# A helical minibinder against 7,8-dihydroneopterin aldolase

The target, bacterial 7,8-dihydroneopterin aldolase: MRDQPLDEIQIRDLLLRCVIGINDWERDIKQDVLINVTLYADLSAACASDHITDTIDYFTLCERISAHVEGSEHLLVEAMAEHLAGLCLEDPRVVRCRVSVEKPGALRFAQSVGVAIHRSRD

The starting minibinder, 93 residues long: GLTIEERIDEAKEDIKALGPGERAEFYKAKPKLWLLYYKALRARRDGESVSSIERELDRLFYEALNRFSNPQYRNQLEFLYNFFKRMAFRRRR

Co-folded model of the target and the binder:
Amino acid sequence: MRDQPLDEIQIRDLLLRCVIGINDWERDIKQDVLINVTLYADLSAACASDHITDTIDYFTLCERISAHVEGSEHLLVEAMAEHLAGLCLEDPRVVRCRVSVEKPGALRFAQSVGVAIHRSRD
Amino acid sequence: GLTIEERIDEAKEDIKALGPGERAEFYKAKPKLWLLYYKALRARRDGESVSSIERELDRLFYEALNRFSNPQYRNQLEFLYNFFKRMAFRRRR
Repeated sequence: MRDQPLDEIQIRDLLLRCVIGINDWERDIKQDVLINVTLYADLSAACASDHITDTIDYFTLCERISAHVEGSEHLLVEAMAEHLAGLCLEDPRVVRCRVSVEKPGALRFAQSVGVAIHRSRD
Repeated sequence: GLTIEERIDEAKEDIKALGPGERAEFYKAKPKLWLLYYKALRARRDGESVSSIERELDRLFYEALNRFSNPQYRNQLEFLYNFFKRMAFRRRR
């Protein structure tokens, strides 16, 4: 390891409604999904310039994530997370991302259940 | 993505769509909470008071908790209520 750790952009606690799950009763109802995204990138240019074109358009990314999730009917949270990671990596300045998709309160004795995946460019 | 108006319309439709039964009553209760949350977000966007919306949210939440004993239903209602209170009804600085 010779390089500095990458900088982070975080979209935290994006709460949306969508159809999700494999059970027949889940296919006609909307459930709550809690989404967390971290983008890993070198932000030094934006930090130095204070110019919006030197950073990643995370506002548009958040809108695209919301549009996909609210319009989707994934069977698995894994598949949803994979699609969202693809959106995150569309800007070539994003080196890596972490995408978390959780269903709050879906298990009897847990605050949530879900997945977090890591995807890199390549 | 959906506009706040479209989210409001969807929540209203989801409230109407379900038949009888405890599962159906629970899945009616959730979009009612979501509807109030969206209305609160719209009111804040427009510089309007959320006080009456908050009172209705509190009423519906405690009414729903008294109706449902299923731990998963209660956990989901509590998560939504606490999230909505923090995100839409917390005083701004």

The site centres on target strands, where hydrophobic Leu15, Leu16 and Leu34 lie beside charged Arg17 and Asp32. Around them are a loop carrying Ile29 and Lys30, another running from Pro104 to Ala110, and helices bearing Trp25 and Glu70. The binder faces this surface with its first, second and fourth helices.

All structures and outcomes here are computed from models of the interface, and none is measured. Each variant is made from, and compared with, the best design so far, called the baseline.

## The central strands

Problem: What does Tyr38→Asp do in the binder's second helix?

Solution: The variant scores far below the baseline. Tyr38 only grazes target Arg17, yet with aspartate the binder cannot be placed reliably. So faint a contact does not explain the loss; the ring may support the binder's own fold.

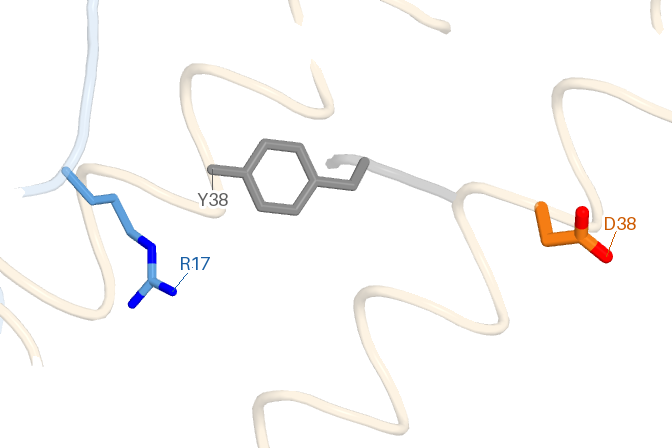
Tyr38→Asp, laid onto the earlier design's pose near target Arg17, with the old side chain gray, the new one orange and the target blue. In every panel, a dashed line is a polar contact in that particular model; some don't hold up in repeat predictions, and the text doesn't count them.

Problem: How does Glu10→Val + Phe79→Ala, in the first and fourth helices, fare?

Solution: The modelled interaction gets much weaker. Valine gives up Glu10's salt bridge to target Lys30. Phe79 rests against target Leu15, Leu34 and Pro104, whereas alanine reaches only Pro104. Either the missing charge or the uncovered hydrophobic patch could be responsible.

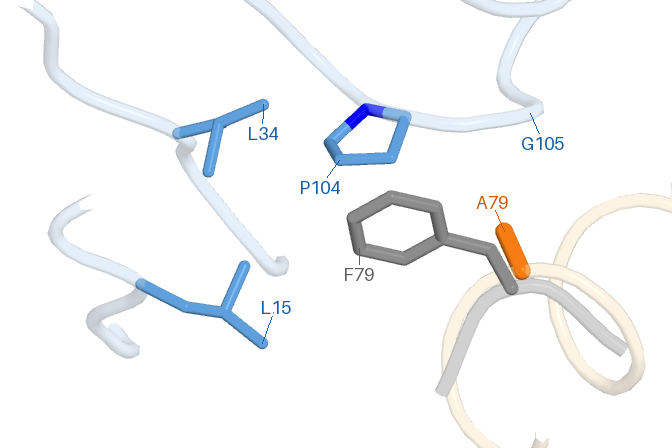
Phe79→Ala with target Leu15, Leu34, Pro104 and Gly105.

Problem: What follows from Trp34→Gln + Leu80→His, in the second and fourth helices?

Solution: This variant ranks far lower. In the baseline, Trp34 lies across target Leu15, Leu16, Arg17 and Asp32 and hydrogen-bonds to Asp32, which binder Leu80 also touches. With the more polar replacements no dependable binding arrangement emerges, plausibly because too much central packing is gone.

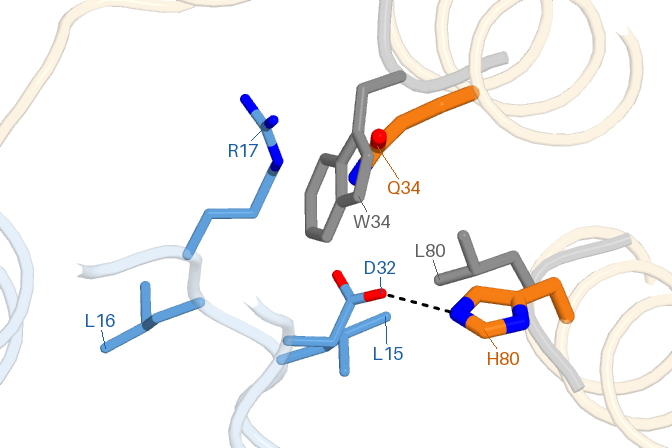
Trp34→Gln + Leu80→His with target Leu15, Leu16, Arg17 and Asp32.

Problem: What about Trp34→Glu alone?

Solution: It is predicted to destabilize the complex greatly. Glutamate forms a salt bridge with target Arg17, but sits near the like charge of target Asp32 and loses the ring's broad contact. A new charge pair appears to be a poor substitute for an indole, which can both cover a surface and donate a hydrogen bond.

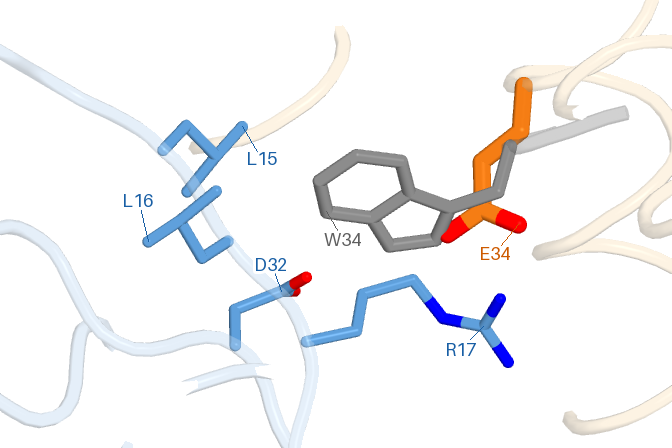
Trp34→Glu with target Leu15, Leu16, Arg17 and Asp32.

## The target's Gly105 loop and the flanks of the site

Problem: How does Gln76→Thr, in the fourth helix, compare?

Solution: It scores below the baseline. Glutamine leans on target Gly105, while the shorter threonine hydrogen-bonds to that residue's backbone instead. Binder Tyr27 also leaves target Trp25. Reduced packing, or threonine's weaker preference for helices, may outweigh the new bond.

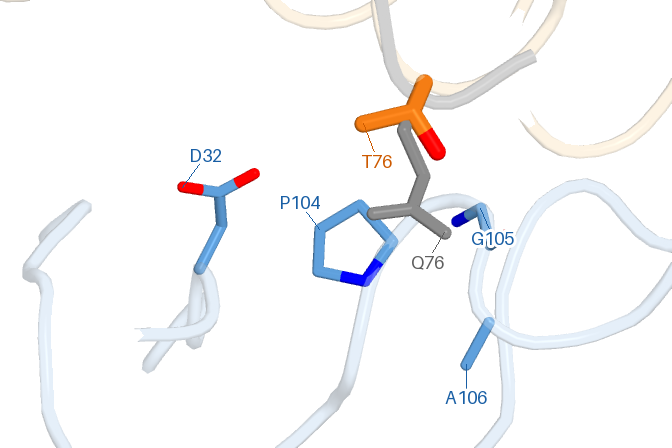
Gln76→Thr with target Asp32, Pro104, Gly105 and Ala106.

Problem: What is the effect of Ile4→Phe in the first helix?

Solution: The ranking is essentially unchanged, and the starting design remains the baseline. Neither side chain keeps a lasting contact with the target. Binder Gln76 gains a hydrogen bond to the backbone of target Gly105, without evident benefit.

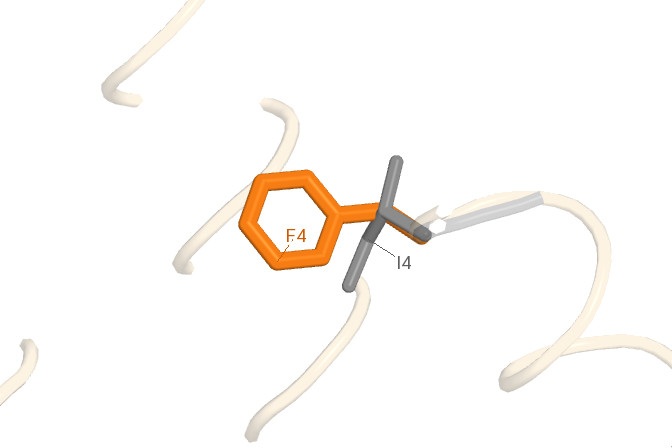
Ile4→Phe, with no target residue near enough to be drawn.

Problem: What happens with Glu22→Tyr + Gln72→Glu, in the second and fourth helices?

Solution: The variant ranks higher and becomes the baseline. Position 22 has no stable target contact before or after. Glu72 stays against target Leu107 and Arg108 but drops glutamine's packing and backbone hydrogen bond at target Ala106. Elsewhere, binder Gln76 bonds to target Gly105, and binder Tyr27 leaves target Trp25. A negative charge may suit the surroundings of Arg108, although neither replacement is tested alone.

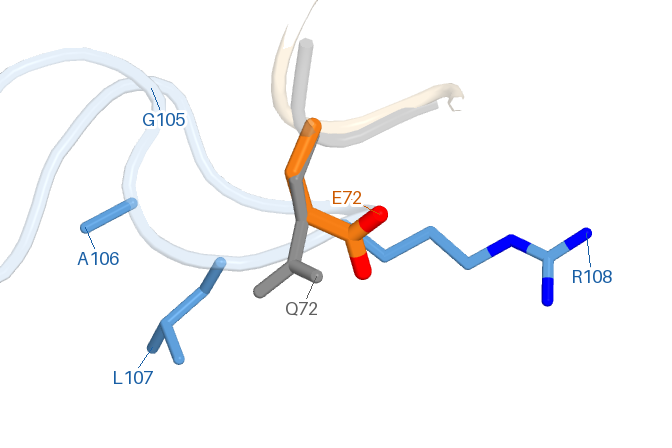
Gln72→Glu with target Gly105, Ala106, Leu107 and Arg108.

Problem: Where does Lys30→Glu + Glu72→His, in the same binder helices, rank?

Solution: It ranks far lower. Binder Lys30 pairs with target Asp32; glutamate pairs with target Arg17 instead and probably repels Asp32. His72 trades target Leu107 and Arg108 for Ala106 and the Gly105 backbone, and binder Pro71 loses Arg108 too. The charge reversal and the altered loop contacts could both contribute.

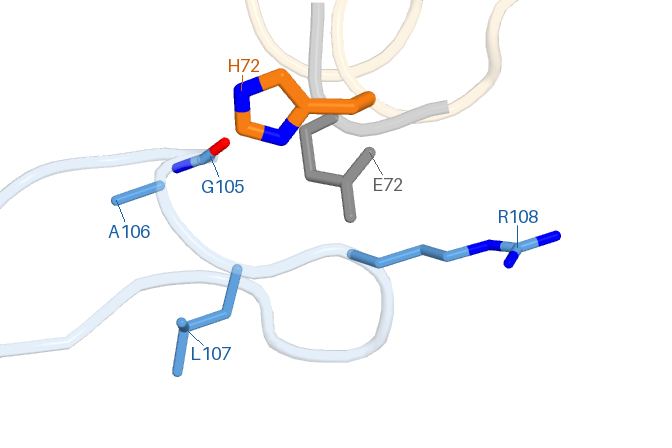
Glu72→His with target Gly105, Ala106, Leu107 and Arg108.

## The charged rim and the fourth helix

Problem: Does Arg7→Lys, in the first helix, make a difference?

Solution: It scores about level with the baseline and is not kept. Lysine preserves the salt bridge to target Glu70, suggesting that either positive side chain serves here.

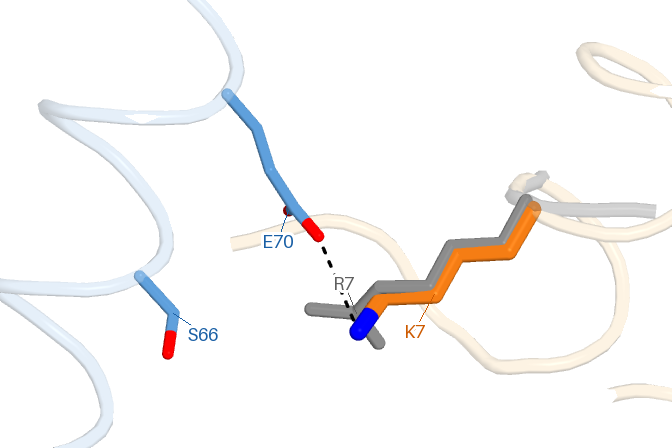
Arg7→Lys with target Ser66 and Glu70.

Problem: What does Glu10→Asp + Phe84→Trp do in the first and fourth helices?

Solution: The modelled interaction gets much weaker. Asp10 retains the salt bridge to target Lys30, though without glutamate's packing, and position 84 merely brushes target Leu15 with either ring. These small shifts hardly account for the result. The bulkier tryptophan might disturb the binder's own helices.

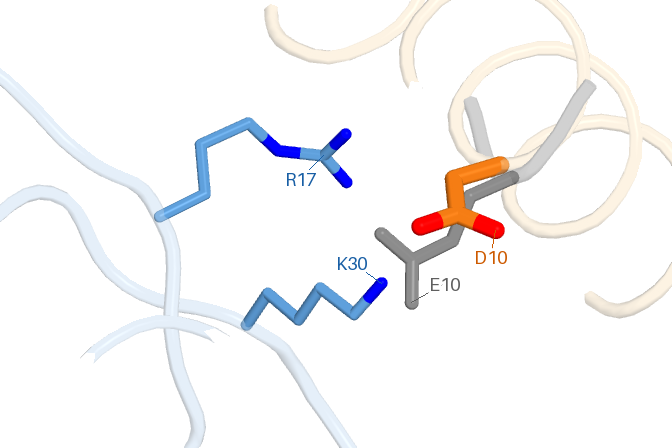
Glu10→Asp with target Arg17 and Lys30.

Problem: How does Glu72→Val + Phe84→Val, both in the fourth helix, turn out?

Solution: The pair is predicted to destabilize the complex. Val72 touches target Ala106 and Arg108 rather than Leu107 and Arg108, and Val84 falls short of target Leu15. Nearby, binder Asn75 moves its hydrogen bond from the backbone of target Arg108 to that of Ala110, and binder Gln76 loses its bond to target Gly105. A short, uncharged side chain may fit this loop less well, but this variant cannot separate the replacements.

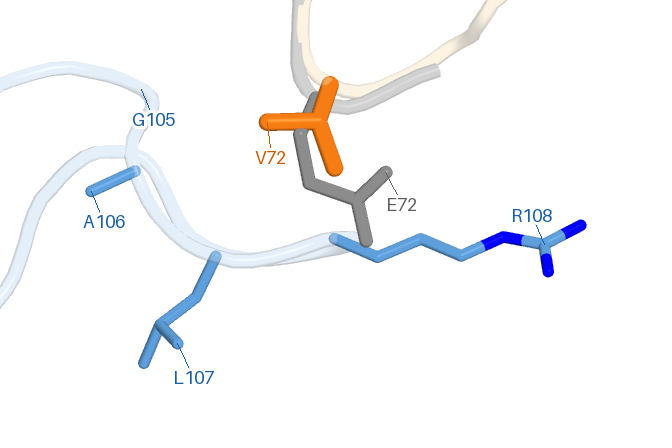
Glu72→Val with target Gly105, Ala106, Leu107 and Arg108.

Problem: What comes of Lys30→Arg in the binder's second helix?

Solution: The variant ranks about the same, so lysine stays. Arginine maintains the salt bridge with target Asp32, consistent with charge mattering more than exact shape. Binder Gln76 loses its hydrogen bond to target Gly105 at no apparent cost.

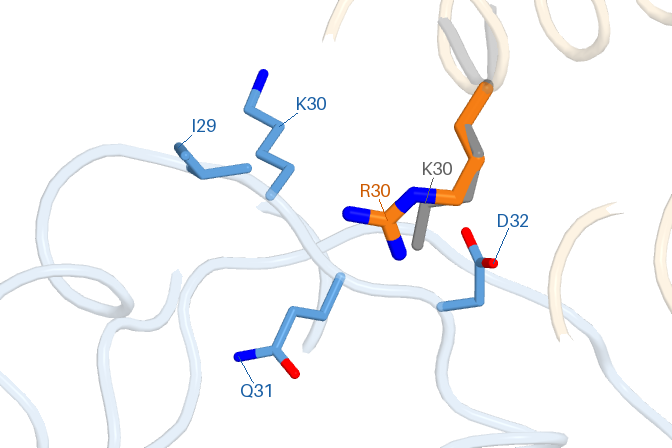
Binder Lys30→Arg with target Ile29, Lys30, Gln31 and Asp32.

Problem: How does the complex respond to Asp14→Tyr in the first helix?

Solution: It scores far below the baseline. Asp14 forms salt bridges with target Arg17 and Lys30, and with tyrosine the binder's position becomes uncertain. A compact acid probably suits this positive patch in a way that a large neutral ring cannot.

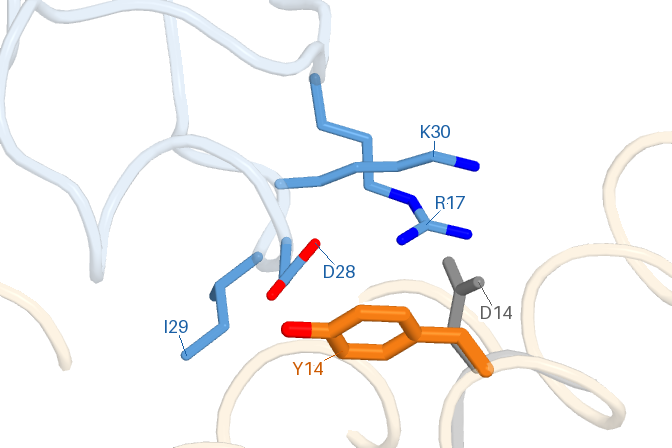
Asp14→Tyr, laid onto the earlier design's pose, with target Arg17, Asp28, Ile29 and Lys30.

## The edges of the interface

Problem: What is the result of Leu2→Arg + Pro20→Ser, both in binder loops?

Solution: The pair is predicted to stabilize the complex, and both replacements are carried forward. Arg2 lies against target Glu70, as leucine does, and adds a salt bridge. Position 20 holds no steady contact in either form. The matching charge is a plausible cause, but an effect of serine on its loop cannot be excluded.

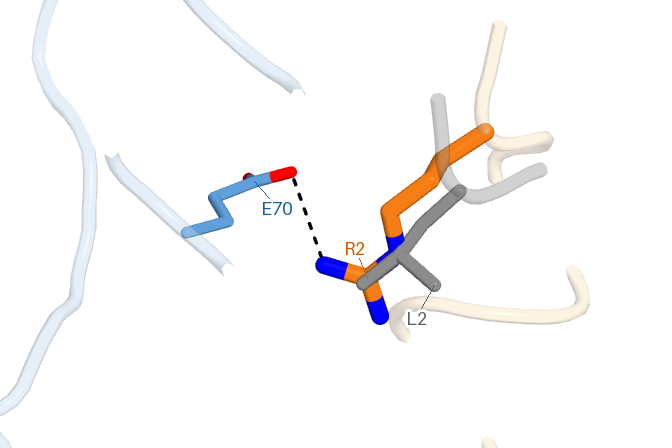
Leu2→Arg with target Glu70.

Problem: What does Pro31→Tyr do in the second helix?

Solution: The modelled interaction gets stronger, making this variant the baseline. Proline has no sustained target contact, whereas tyrosine lies against target Lys30 and hydrogen-bonds to its backbone. Binder Arg23 also settles against target Trp25, and binder Lys30 against target Asp32. The gain probably reflects tyrosine's reach, perhaps helped by removing a proline from the helix.

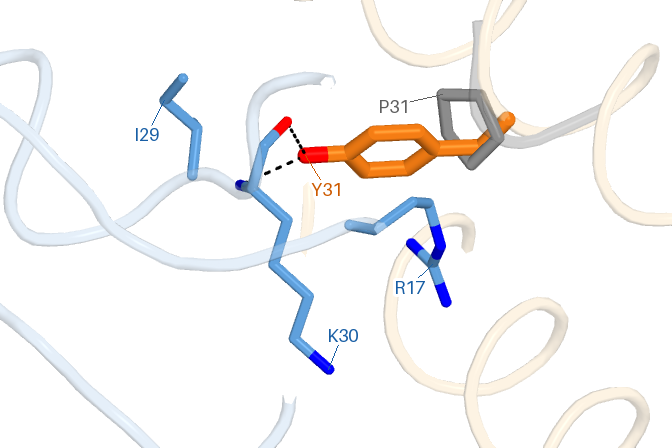
Pro31→Tyr with target Arg17, Ile29 and Lys30.

Problem: How does Phe84→Val, in the fourth helix, fare by itself?

Solution: It scores much like the baseline and is not adopted. The glancing contact with target Leu15 disappears, as does binder Leu80's contact with target Asp32. This points to Glu72→Val as the costly part of the earlier pair, although the baseline has changed since then.

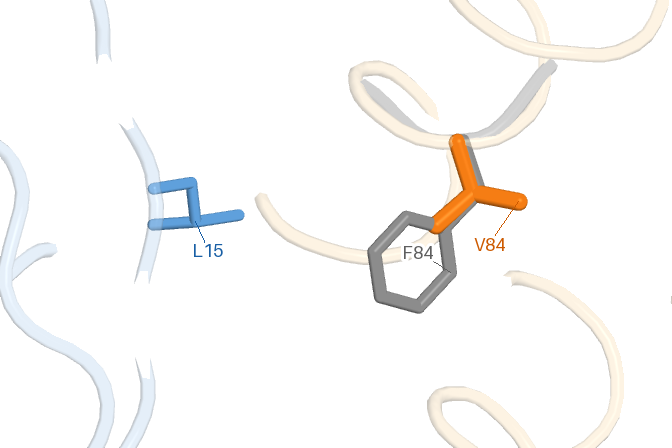
Phe84→Val with target Leu15.

Problem: What about Arg2→Lys, near the binder's N terminus?

Solution: The ranking holds steady, and arginine is retained. Lysine still rests on target Glu70 but lacks the salt bridge. That bridge is therefore a doubtful explanation on its own for the gain from Leu2→Arg + Pro20→Ser; a long, positive side chain nearby may be enough.

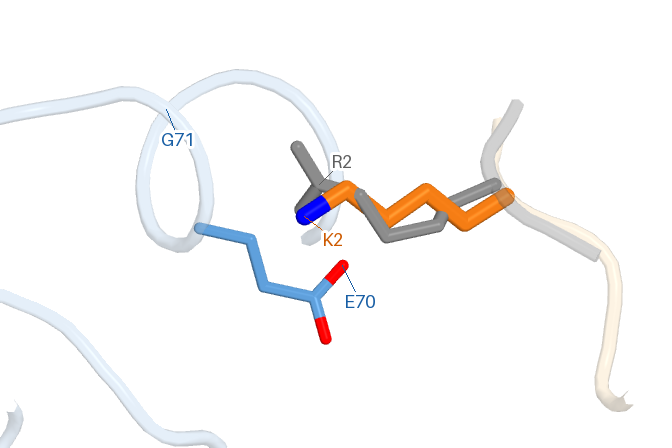
Arg2→Lys with target Glu70 and Gly71.

## The whole interface

The best design carries Leu2→Arg + Pro20→Ser + Glu22→Tyr + Pro31→Tyr + Gln72→Glu. It ranks far higher than the start, and its interface is predicted with confidence.

Its sequence: GRTIEERIDEAKEDIKALGSGYRAEFYKAKYKLWLLYYKALRARRDGESVSSIERELDRLFYEALNRFSNPEYRNQLEFLYNFFKRMAFRRRR

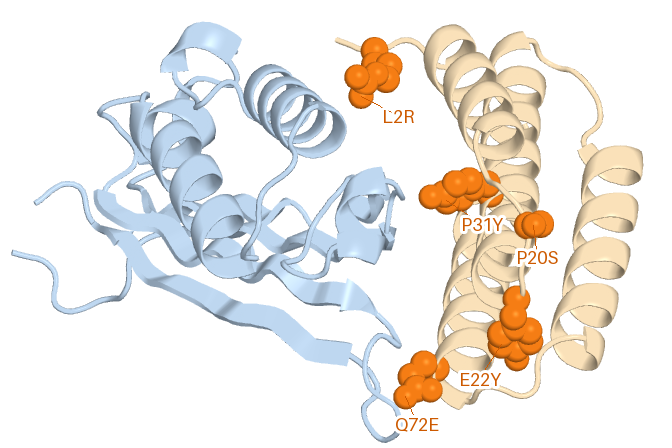
The final complex, with the target pale blue, the binder pale orange and side chains that differ from the start as orange spheres.

At the centre, the predictions favor large aromatic side chains on the binder: Trp34 across the target's strands and probably Phe79 over target Leu15, Leu34 and Pro104. Beside them, binder Tyr31 extends the interface to target Lys30.

Around this core they favor complementary charge. Binder Asp14 and Glu10 face the basic patch of target Arg17 and Lys30. Lysine or arginine serves at binder position 30, opposite target Asp32, and at positions 2 and 7, opposite target Glu70. Along the target's Gly105 loop, the preferred binder residues are Gln76 and, less certainly, Glu72.

The predictions argue against smaller polar residues at binder position 34, tyrosine at 14 and threonine at 76, and suggest keeping acids away from target Asp32. They also disfavor aspartate in place of binder Tyr38, even though that ring scarcely meets the target.